Engineer: The target is a GIY-YIG nuclease family protein: MKGIYVLIILVDKNIDVNVGALGKISFKKGLYAYVGSAQNNLEKRVKRHFKKHKRSFWHIDYLLLKTHVKIVKVFYKDAGKAEECRVAEELNRKGAPITGFGSSDCKCKSHLIRIKDYWFLKESMEEMNS

The starting antibody Fv, with heavy (HC) and light (LC) chains each numbered sequentially, is: VH: QLQLQESGPGLVKPSETLTLTCTVSGGSVSDNFYDWVWIRQPPGKGLEWIGHILILGITNYNPSLKSRVTVSVDTSKNQFSLKLNSVAATDTALYYCARTGLSSLGNAFDIWGQGTLVTVSS VL: QSALTQPASVSGSPGQSITISCTGTSSDVRDIYSISWYQQHPGKAPELMIYKDSKRLSGVSDRFSGSKSGNTASLTISGLQAEDEADYYCSSILSDSTSVFGGGTKLTVL

Structure prediction before any mutation:
């Protein structure tokens, strides 16, 4: 299936990560939300994010390969690019965005946001089980 | 399947601390799919949401109770707990533990314990 | 005061339809808040009936239906039966990540 997804990511201590052309970014301990999309096979795209043996292609790959970083929850929705950008914009208003992260096709500040909770995603999106 | 059971004292004196536990059976209190909730109901009155605990130990509390309330998890006993400080007669209620279900249910409380009555009296 | 307002009581005769309202006072989350409905018989714990405004939990009779328009949610019970006599509560999450219940509605079946 195609759609948009949000990864809920735990960073369990303060770390520094070299994120390609963005350079070194400091990540505070906490929860992060990453907004992405897949035009084909959303499940396969999400499974790739769990792999620890992959070439870094997207900004998020550099973060997810770190030892103190893990995906703890996945939300999804059958929706297109406009909804991806809308969800990213809402997260930017509610949290602390990592400026420039993953946002080349969207006008929002970031597709990776440090968050306090995710209750509003439970209202508008489905959770990926297993 | 998953069941919740409240336990704790039935009687507490004014100004003391109320501690209740909820035992989770048929599932794990550490499961990241669920949030664990405390709700109370004074005799003859409506339901009052007290607070919940989420992933990473994130808590939110009813603003009217926030200064007196702590919710916590004990993974070794598969329990979560409510601590309410400085109780008064107005804290007399049936206390329920509950669960916020999968995101397909939004933020609804899909499983409830049977409740335990706590009376605050001198 | 609760952010969700319900009538204190409603009544109806067997076979009739009744509606219980739940009106929110917050405008900043109206389109992303979902209302859930709970039934509570005397001496029993509340039970989830309706979630996400209009979805019935598995096992709940199709006589129960939920809807939401603007700032008001409604629970409608058709073909009223004696066993429907109970207290009914609506609930929603608020913008500060806390939840609230409406004050409850006592349904009397005449």
């Amino acid at each position: 299936m195609k759609g948009i997804y949000v990864l809920i990511i735990l960073v369990d201590k303060n770390i520094d990560v070299n994120v390609g052309a963005l350079g070194k970014i400091s990540f505070k301990k906490g929860l992060y939300a990453y907004v992405g999309s897949a035009q084909n096979n959303l499940e396969k795209r999400v499974k790739r994010h769990f792999k620890k043996h992959k070439r870094s292609f997207w900004h998020i790959d550099y973060l997810l390969l770190k030892t103190h970083v893990k995906i703890v929850k996945v939300f999804y929705k059958d929706a297109g690019k406009a909804e991806e950008c809308r969800v990213a914009e809402e997260l930017n208003r509610k949290g602390a965005p990592i400026t420039g992260f993953g946002s080349s096709d969207c006008k929002c500040k970031s597709h990776l946001i440090r968050i306090k909770d995710y209750w509003f995603l439970k209202e508008s999106m489905e959770e990926m089980n297993s | 399947q998953l069941q919740l059971q409240e336990s704790g004292p039935g009687l507490v004196k004014p100004s003391e601390t109320l501690t209740l536990t909820c035992t989770v059976s048929g599932g794990s209190v550490s499961d990241n799919f669920y949030d664990w909730v405390w709700i109370r109901q004074p005799p003859g009155k409506g339901l009052e949401w007290i607070g919940h605990i989420l992933i990473l130990g994130i808590t939110n509390y009813n603003p009217s109770l926030k200064s007196r309330v702590t919710v916590s998890v004990d993974t070794s006993k598969n329990q979560f707990s409510l601590k309410l400080n400085s109780v008064a007669a107005t804290d007399t209620a049936l206390y329920y533990c509950a669960r916020t279900g999968l995101s397909s249910l939004g933020n609804a409380f899909d499983i409830w314990g049977q409740g335990t009555l706590v009376t605050v009296s001198s | 005061q609760s952010a969700l307002t319900q009538p204190a009581s409603v009544s109806g005769s067997p076979g009739q339809s009744i509606t219980i309202s739940c009106t929110g006072t917050s405008s900043d989350v109206r389109d992303i808040y979902s209302i859930s409905w709970y039934q509570q018989h005397p001496g029993k714990a509340p039970e989830l009936m309706i979630y996400k405004d209009s979805k019935r939990l598995s096992g709940v009779s199709d006589r129960f239906s939920g809807s939401k328009s603007g700032n008001t949610a409604s629970l409608t019970i058709s073909g009223l039966q004696a066993e429907d006599e109970a207290d009914y509560y609506c609930s929603s999450i608020l913008s500060d990540s806390t939840s609230v219940f409406g004050g409850g509605t006592k349904l009397t079946v005449l």

Analyst: All structures and binding effects discussed here are computed, not measured.

Engineer: What does valine in place of LC Ser97 do?

Analyst: It is predicted to weaken binding. The serine hydrogen-bonds to target Asp117 and Trp119. The variant cannot be placed reliably, but valine's lack of a hydroxyl is a plausible cause. Serine stays.

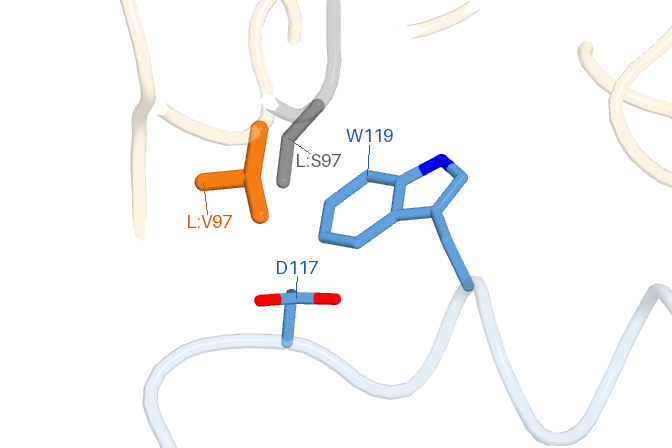
Valine (orange) in place of LC Ser97 (gray), with target Asp117 and Trp119 (blue). Dashes in these pictures mark polar contacts in a single prediction; the description keeps to bonds found in a majority of the models.

Engineer: And leucine in place of HC Gly106?

Analyst: Predicted affinity decreases sharply, so glycine stays. This CDR-H3 residue just grazes target Lys122 and Glu123. There may be no room for a bulky side chain, though the variant's pose is uncertain.

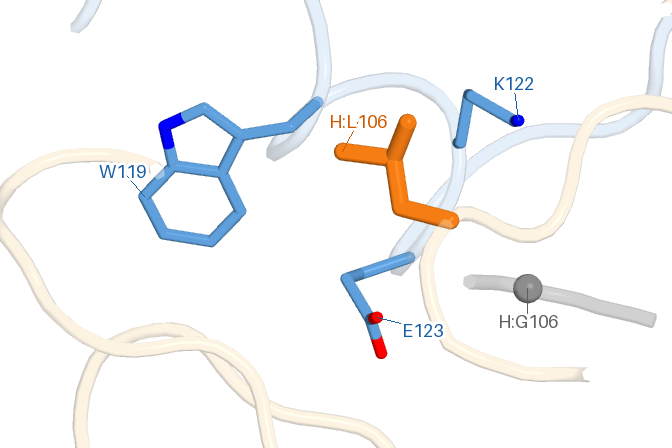
Leucine in place of HC Gly106, overlaid on the earlier pose, with target Trp119, Lys122 and Glu123.

Engineer: What about threonine in place of HC Ile55?

Analyst: Predicted binding is about the same. Isoleucine rests against target Val72 and Tyr118, while the more polar threonine makes no lasting contact, so that packing seems to contribute little here. The start remains the best design so far.

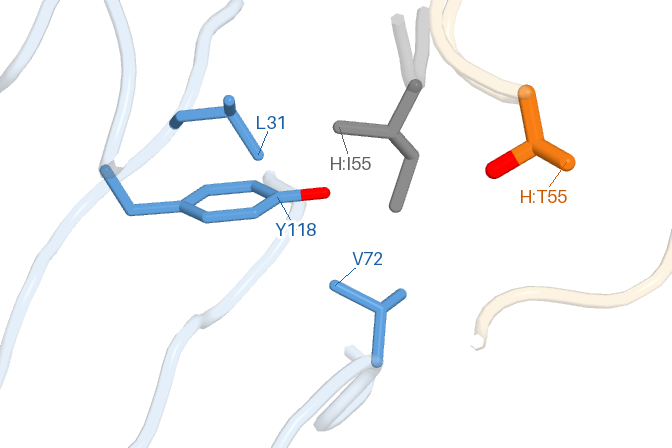
Threonine in place of HC Ile55, with target Leu31, Val72 and Tyr118.

Engineer: This round pairs tryptophan in place of HC Gly101 with isoleucine in place of LC Ser95.

Analyst: Together they are predicted to diminish binding greatly, and neither is kept. The glycine only brushes target Lys122, and the serine target Trp119. Larger residues may crowd the interface, but no dependable pose emerges, and neither mutation can be blamed alone.

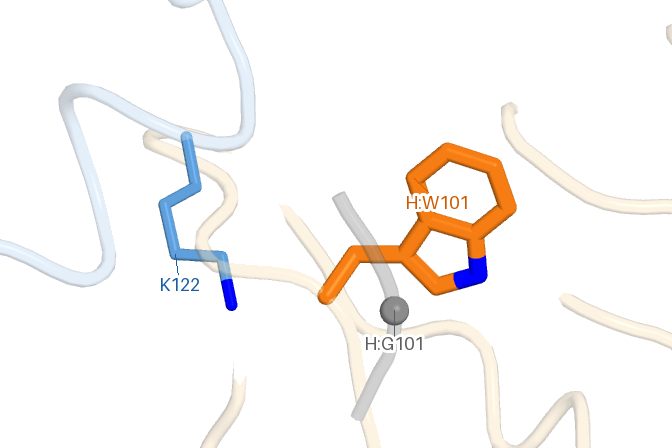
Tryptophan in place of HC Gly101, overlaid on the earlier pose, with target Lys122.

Engineer: How does tyrosine in place of LC Ser34 fare?

Analyst: Predicted affinity decreases, so serine stays. It hydrogen-bonds to target Glu123 through both backbone and side chain. Tyrosine's placement is unclear, but its hydroxyl probably reaches too far to reproduce that arrangement.

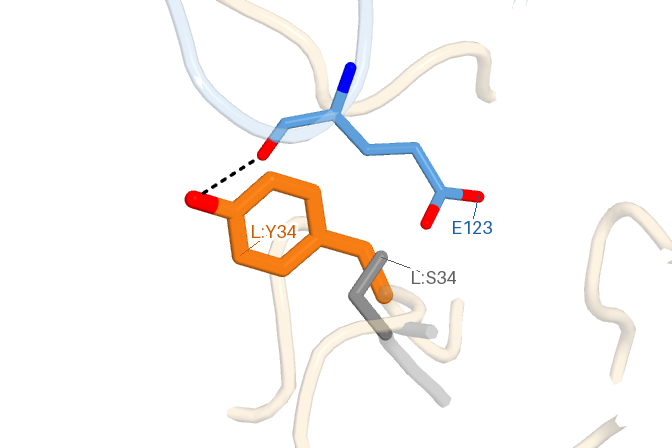
Tyrosine in place of LC Ser34, with target Glu123.

Engineer: And valine in place of HC Ile55, with proline in place of LC Ile93?

Analyst: The pair is predicted to strengthen binding, and both carry forward. Valine keeps contact with target Tyr118 but loses Val72, while proline lies against target Trp119 and Glu123 as isoleucine did. Elsewhere, HC His52 meets target Trp119 and HC Phe33 meets target Met128, though CDR-H3 gives up hydrogen bonds. The interface may settle differently, but neither mutation can take the credit alone.

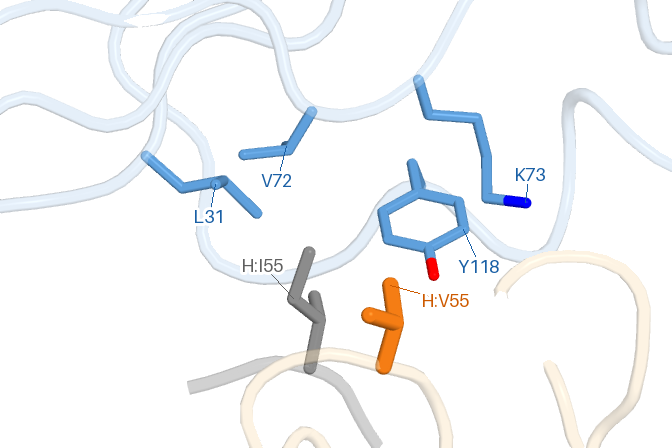
Valine in place of HC Ile55, with target Leu31, Val72, Lys73 and Tyr118.

Engineer: What happens with glutamate in place of HC Asn107?

Analyst: It is predicted to weaken binding severely and is dropped. Asparagine sits against target Trp119 and Lys122, hydrogen-bonding to the Lys122 backbone and to Glu123. Repulsion from that target glutamate is a reasonable inference, although there is no trustworthy pose to show it.

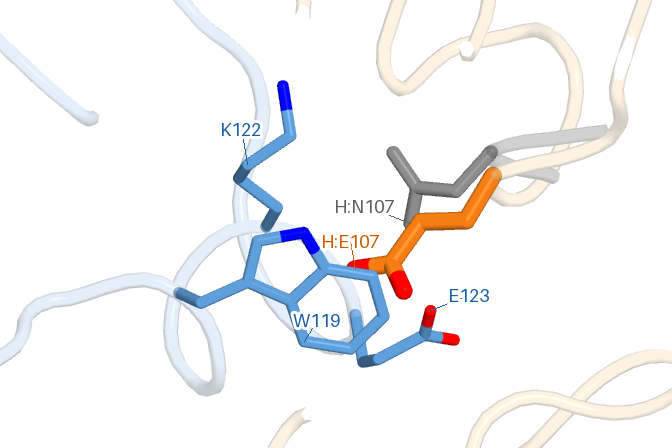
Glutamate in place of HC Asn107, overlaid on the earlier pose, with target Trp119, Lys122 and Glu123.

Engineer: And glycine in place of HC Leu56?

Analyst: Predicted affinity increases greatly, making this the best design so far. Leucine presses against target Leu10 and Val72, whereas glycine merely skims target Leu31. However, its CDR-H2 neighbors gain contacts: HC Val55 with target Val72, and HC Ile58 with target Leu31. The HC Ser103 backbone also gains a hydrogen bond to target Glu127. Less bulk, or glycine's backbone freedom, may let the loop seat better.

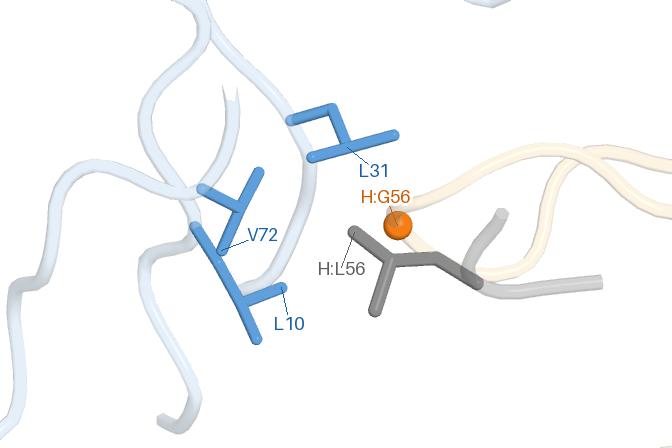
Glycine in place of HC Leu56, with target Leu10, Leu31 and Val72.

Engineer: What does leucine in place of HC Val55 do?

Analyst: It is predicted to diminish binding, so valine stays. Both residues touch target Val72 and make a backbone hydrogen bond to target Tyr118, and HC Ser103 even gains contact with target Glu127. The contacts do not explain the decline.

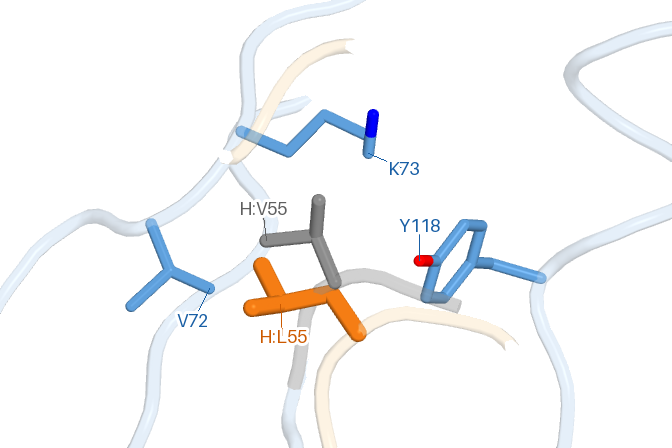
Leucine in place of HC Val55, with target Val72, Lys73 and Tyr118.

Engineer: How about isoleucine in place of HC Leu54, plus aspartate in place of LC Tyr33?

Analyst: Predicted affinity holds steady, and neither is adopted. Isoleucine retains target Tyr118 but loses Trp119, and aspartate hardly reaches target Glu123, where the tyrosine rested. New contacts, including a hydrogen bond between HC Asp35 and target Tyr118, may offset the losses.

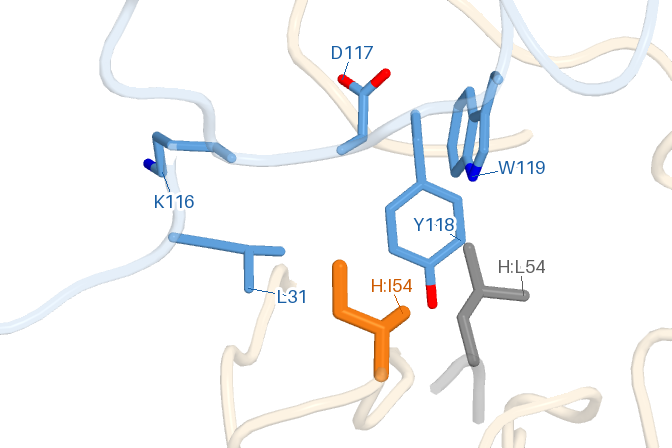
Isoleucine in place of HC Leu54, with target Leu31, Lys116, Asp117, Tyr118 and Trp119.

Engineer: And serine in place of HC Phe33?

Analyst: There is little change in predicted binding, so phenylalanine stays. Its ring lies across target Glu127, Met128 and Asn129, while serine makes only glancing contacts. HC Val55 now reaches target Lys73 and HC Leu102 reaches target Glu127, perhaps compensating.

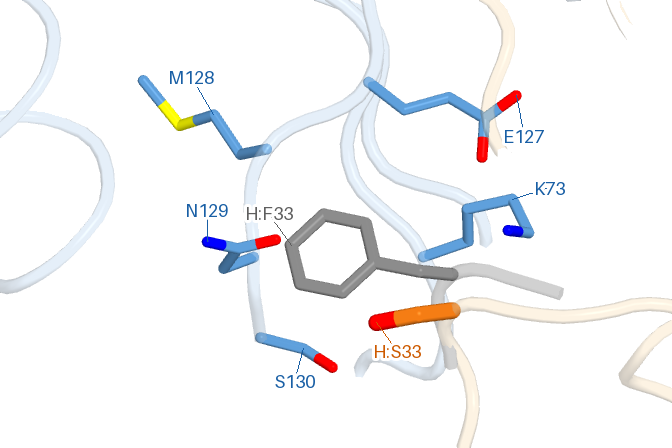
Serine in place of HC Phe33, with target Lys73 and Glu127 through Ser130.

Engineer: What comes of glycine in place of HC Asp35?

Analyst: Predicted affinity decreases steeply, and aspartate is retained. It forms a salt bridge with target Lys122, which glycine cannot do. Losing a polar partner for the target or loosening CDR-H1 could be responsible, but the variant's position is unresolved.

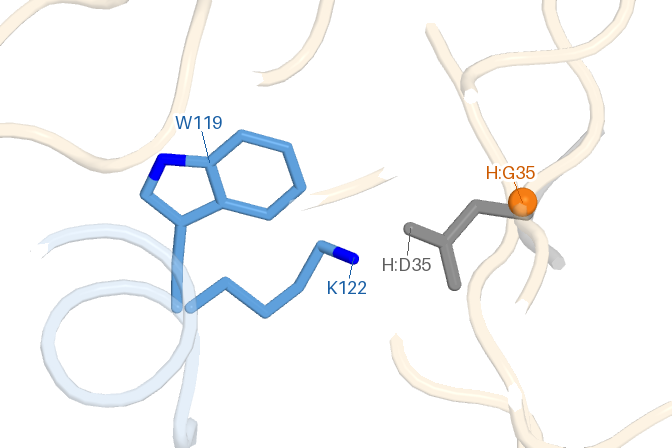
Glycine in place of HC Asp35, overlaid on the earlier pose, with target Trp119 and Lys122.

Engineer: What about methionine in place of HC Asn107?

Analyst: It leaves predicted binding roughly unchanged and is not kept. Methionine preserves the packing against target Trp119 and Lys122 without asparagine's hydrogen bonds to target Lys122 and Glu123. Taken with the glutamate round, this suggests that fitting without a negative charge matters more than those bonds.

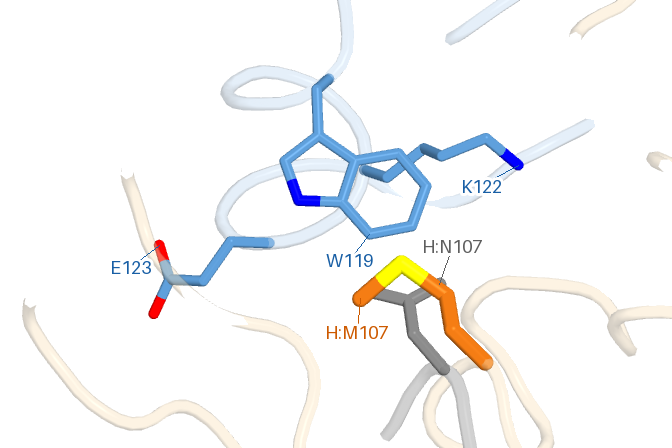
Methionine in place of HC Asn107, with target Trp119, Lys122 and Glu123.

Engineer: And tyrosine in place of HC Asn60?

Analyst: This mutation is predicted to boost binding and joins the best design so far. Asparagine scarcely reaches target Asp117. The longer tyrosine leans on Lys116 in the same target loop and hydrogen-bonds to its backbone, so added reach probably helps. Meanwhile, HC Asp35 trades its salt bridge with target Lys122 for packing and a hydrogen bond with target Tyr118, suggesting that the bridge itself is dispensable.

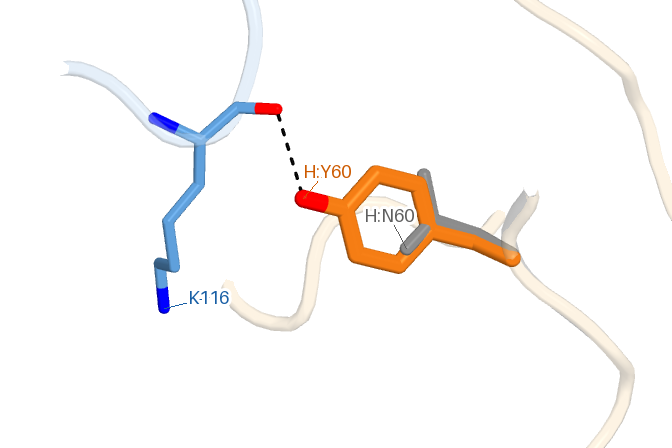
Tyrosine in place of HC Asn60, with the earlier binder overlaid on the variant's pose beside target Lys116.

Engineer: This round combines tyrosine in place of HC Asn32 with glutamine in place of HC Gly101.

Analyst: The combination is predicted to weaken binding greatly and is set aside. Asparagine hydrogen-bonds with the target strand at Val72 and Lys73, and the glycine backbone with target Lys122. No convincing pose results. Both rounds that enlarge HC Gly101 fare badly, hinting at tight space, but each includes another mutation.

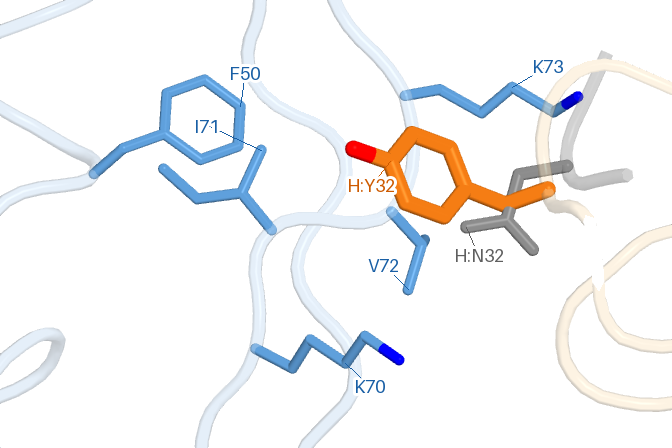
Tyrosine in place of HC Asn32, with target Phe50 and Lys70 through Lys73.

Engineer: What does leucine in place of HC Val55 do with HC Tyr60 present?

Analyst: Predicted affinity is about level, so valine remains. Both contact target Val72, Lys73 and Tyr118 and keep the backbone hydrogen bond to Tyr118, while the bonds around HC Ser103 rearrange. The extra bulk brings no evident benefit in either setting.

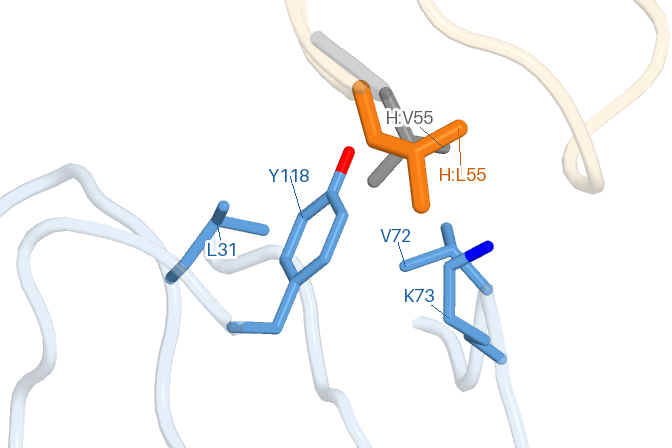
Leucine in place of HC Val55, with target Leu31, Val72, Lys73 and Tyr118.

Engineer: And asparagine in place of HC Phe33?

Analyst: Predicted binding barely moves, and phenylalanine is kept. Asparagine loses target Met128 but still touches Glu127, and it hydrogen-bonds to target Asn129 and, through its backbone, target Lys73. As with serine, the ring appears replaceable.

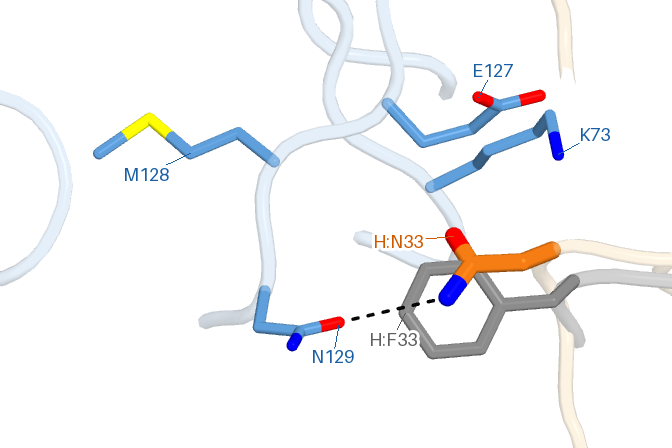
Asparagine in place of HC Phe33, with target Lys73, Glu127, Met128 and Asn129.

Engineer: Which design is best overall?

Analyst: The one carrying HC Val55, HC Gly56, HC Tyr60 and LC Pro93, whose predicted affinity is far above that of the start: VH: QLQLQESGPGLVKPSETLTLTCTVSGGSVSDNFYDWVWIRQPPGKGLEWIGHILVGGITYYNPSLKSRVTVSVDTSKNQFSLKLNSVAATDTALYYCARTGLSSLGNAFDIWGQGTLVTVSS VL: QSALTQPASVSGSPGQSITISCTGTSSDVRDIYSISWYQQHPGKAPELMIYKDSKRLSGVSDRFSGSKSGNTASLTISGLQAEDEADYYCSSPLSDSTSVFGGGTKLTVL

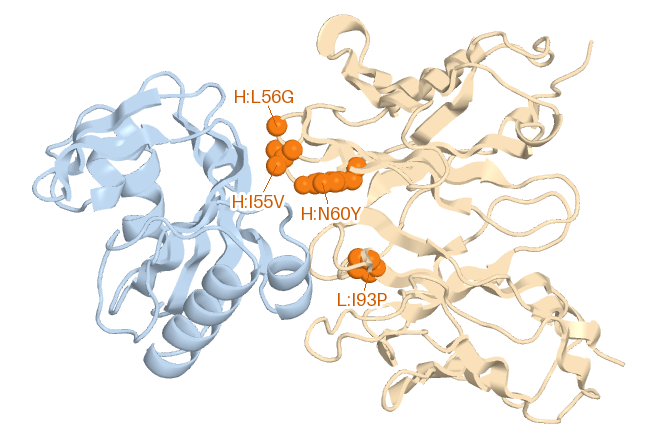
The final complex, with the target pale blue, the binder pale orange and side chains that differ from the start as orange spheres.

Engineer: What does this target want from a binder?

Analyst: The predictions favor a close fit around the target helix bearing Trp119, Lys122 and Glu123. HC His52, HC Leu54, LC Tyr33 and LC Pro93 offer rings and nonpolar surface to the tryptophan. Small hydroxyl side chains suit LC Ser34 and LC Ser97, facing target Glu123 and Asp117 respectively. HC position 107 accepts neutral asparagine or methionine, and HC Asp35 is worth keeping as a polar partner for target Tyr118 or Lys122.

In CDR-H2, they favor glycine at HC position 56, with compact HC Val55 against target Val72 and Tyr118, and HC Tyr60 reaching target Lys116. HC position 33 tolerates aromatic or small polar residues.

They disfavor bulk at HC Gly106, LC Ser34 and possibly HC Gly101, valine at LC position 97, removing the HC Asp35 side chain, and a negative charge at HC position 107 beside target Glu123.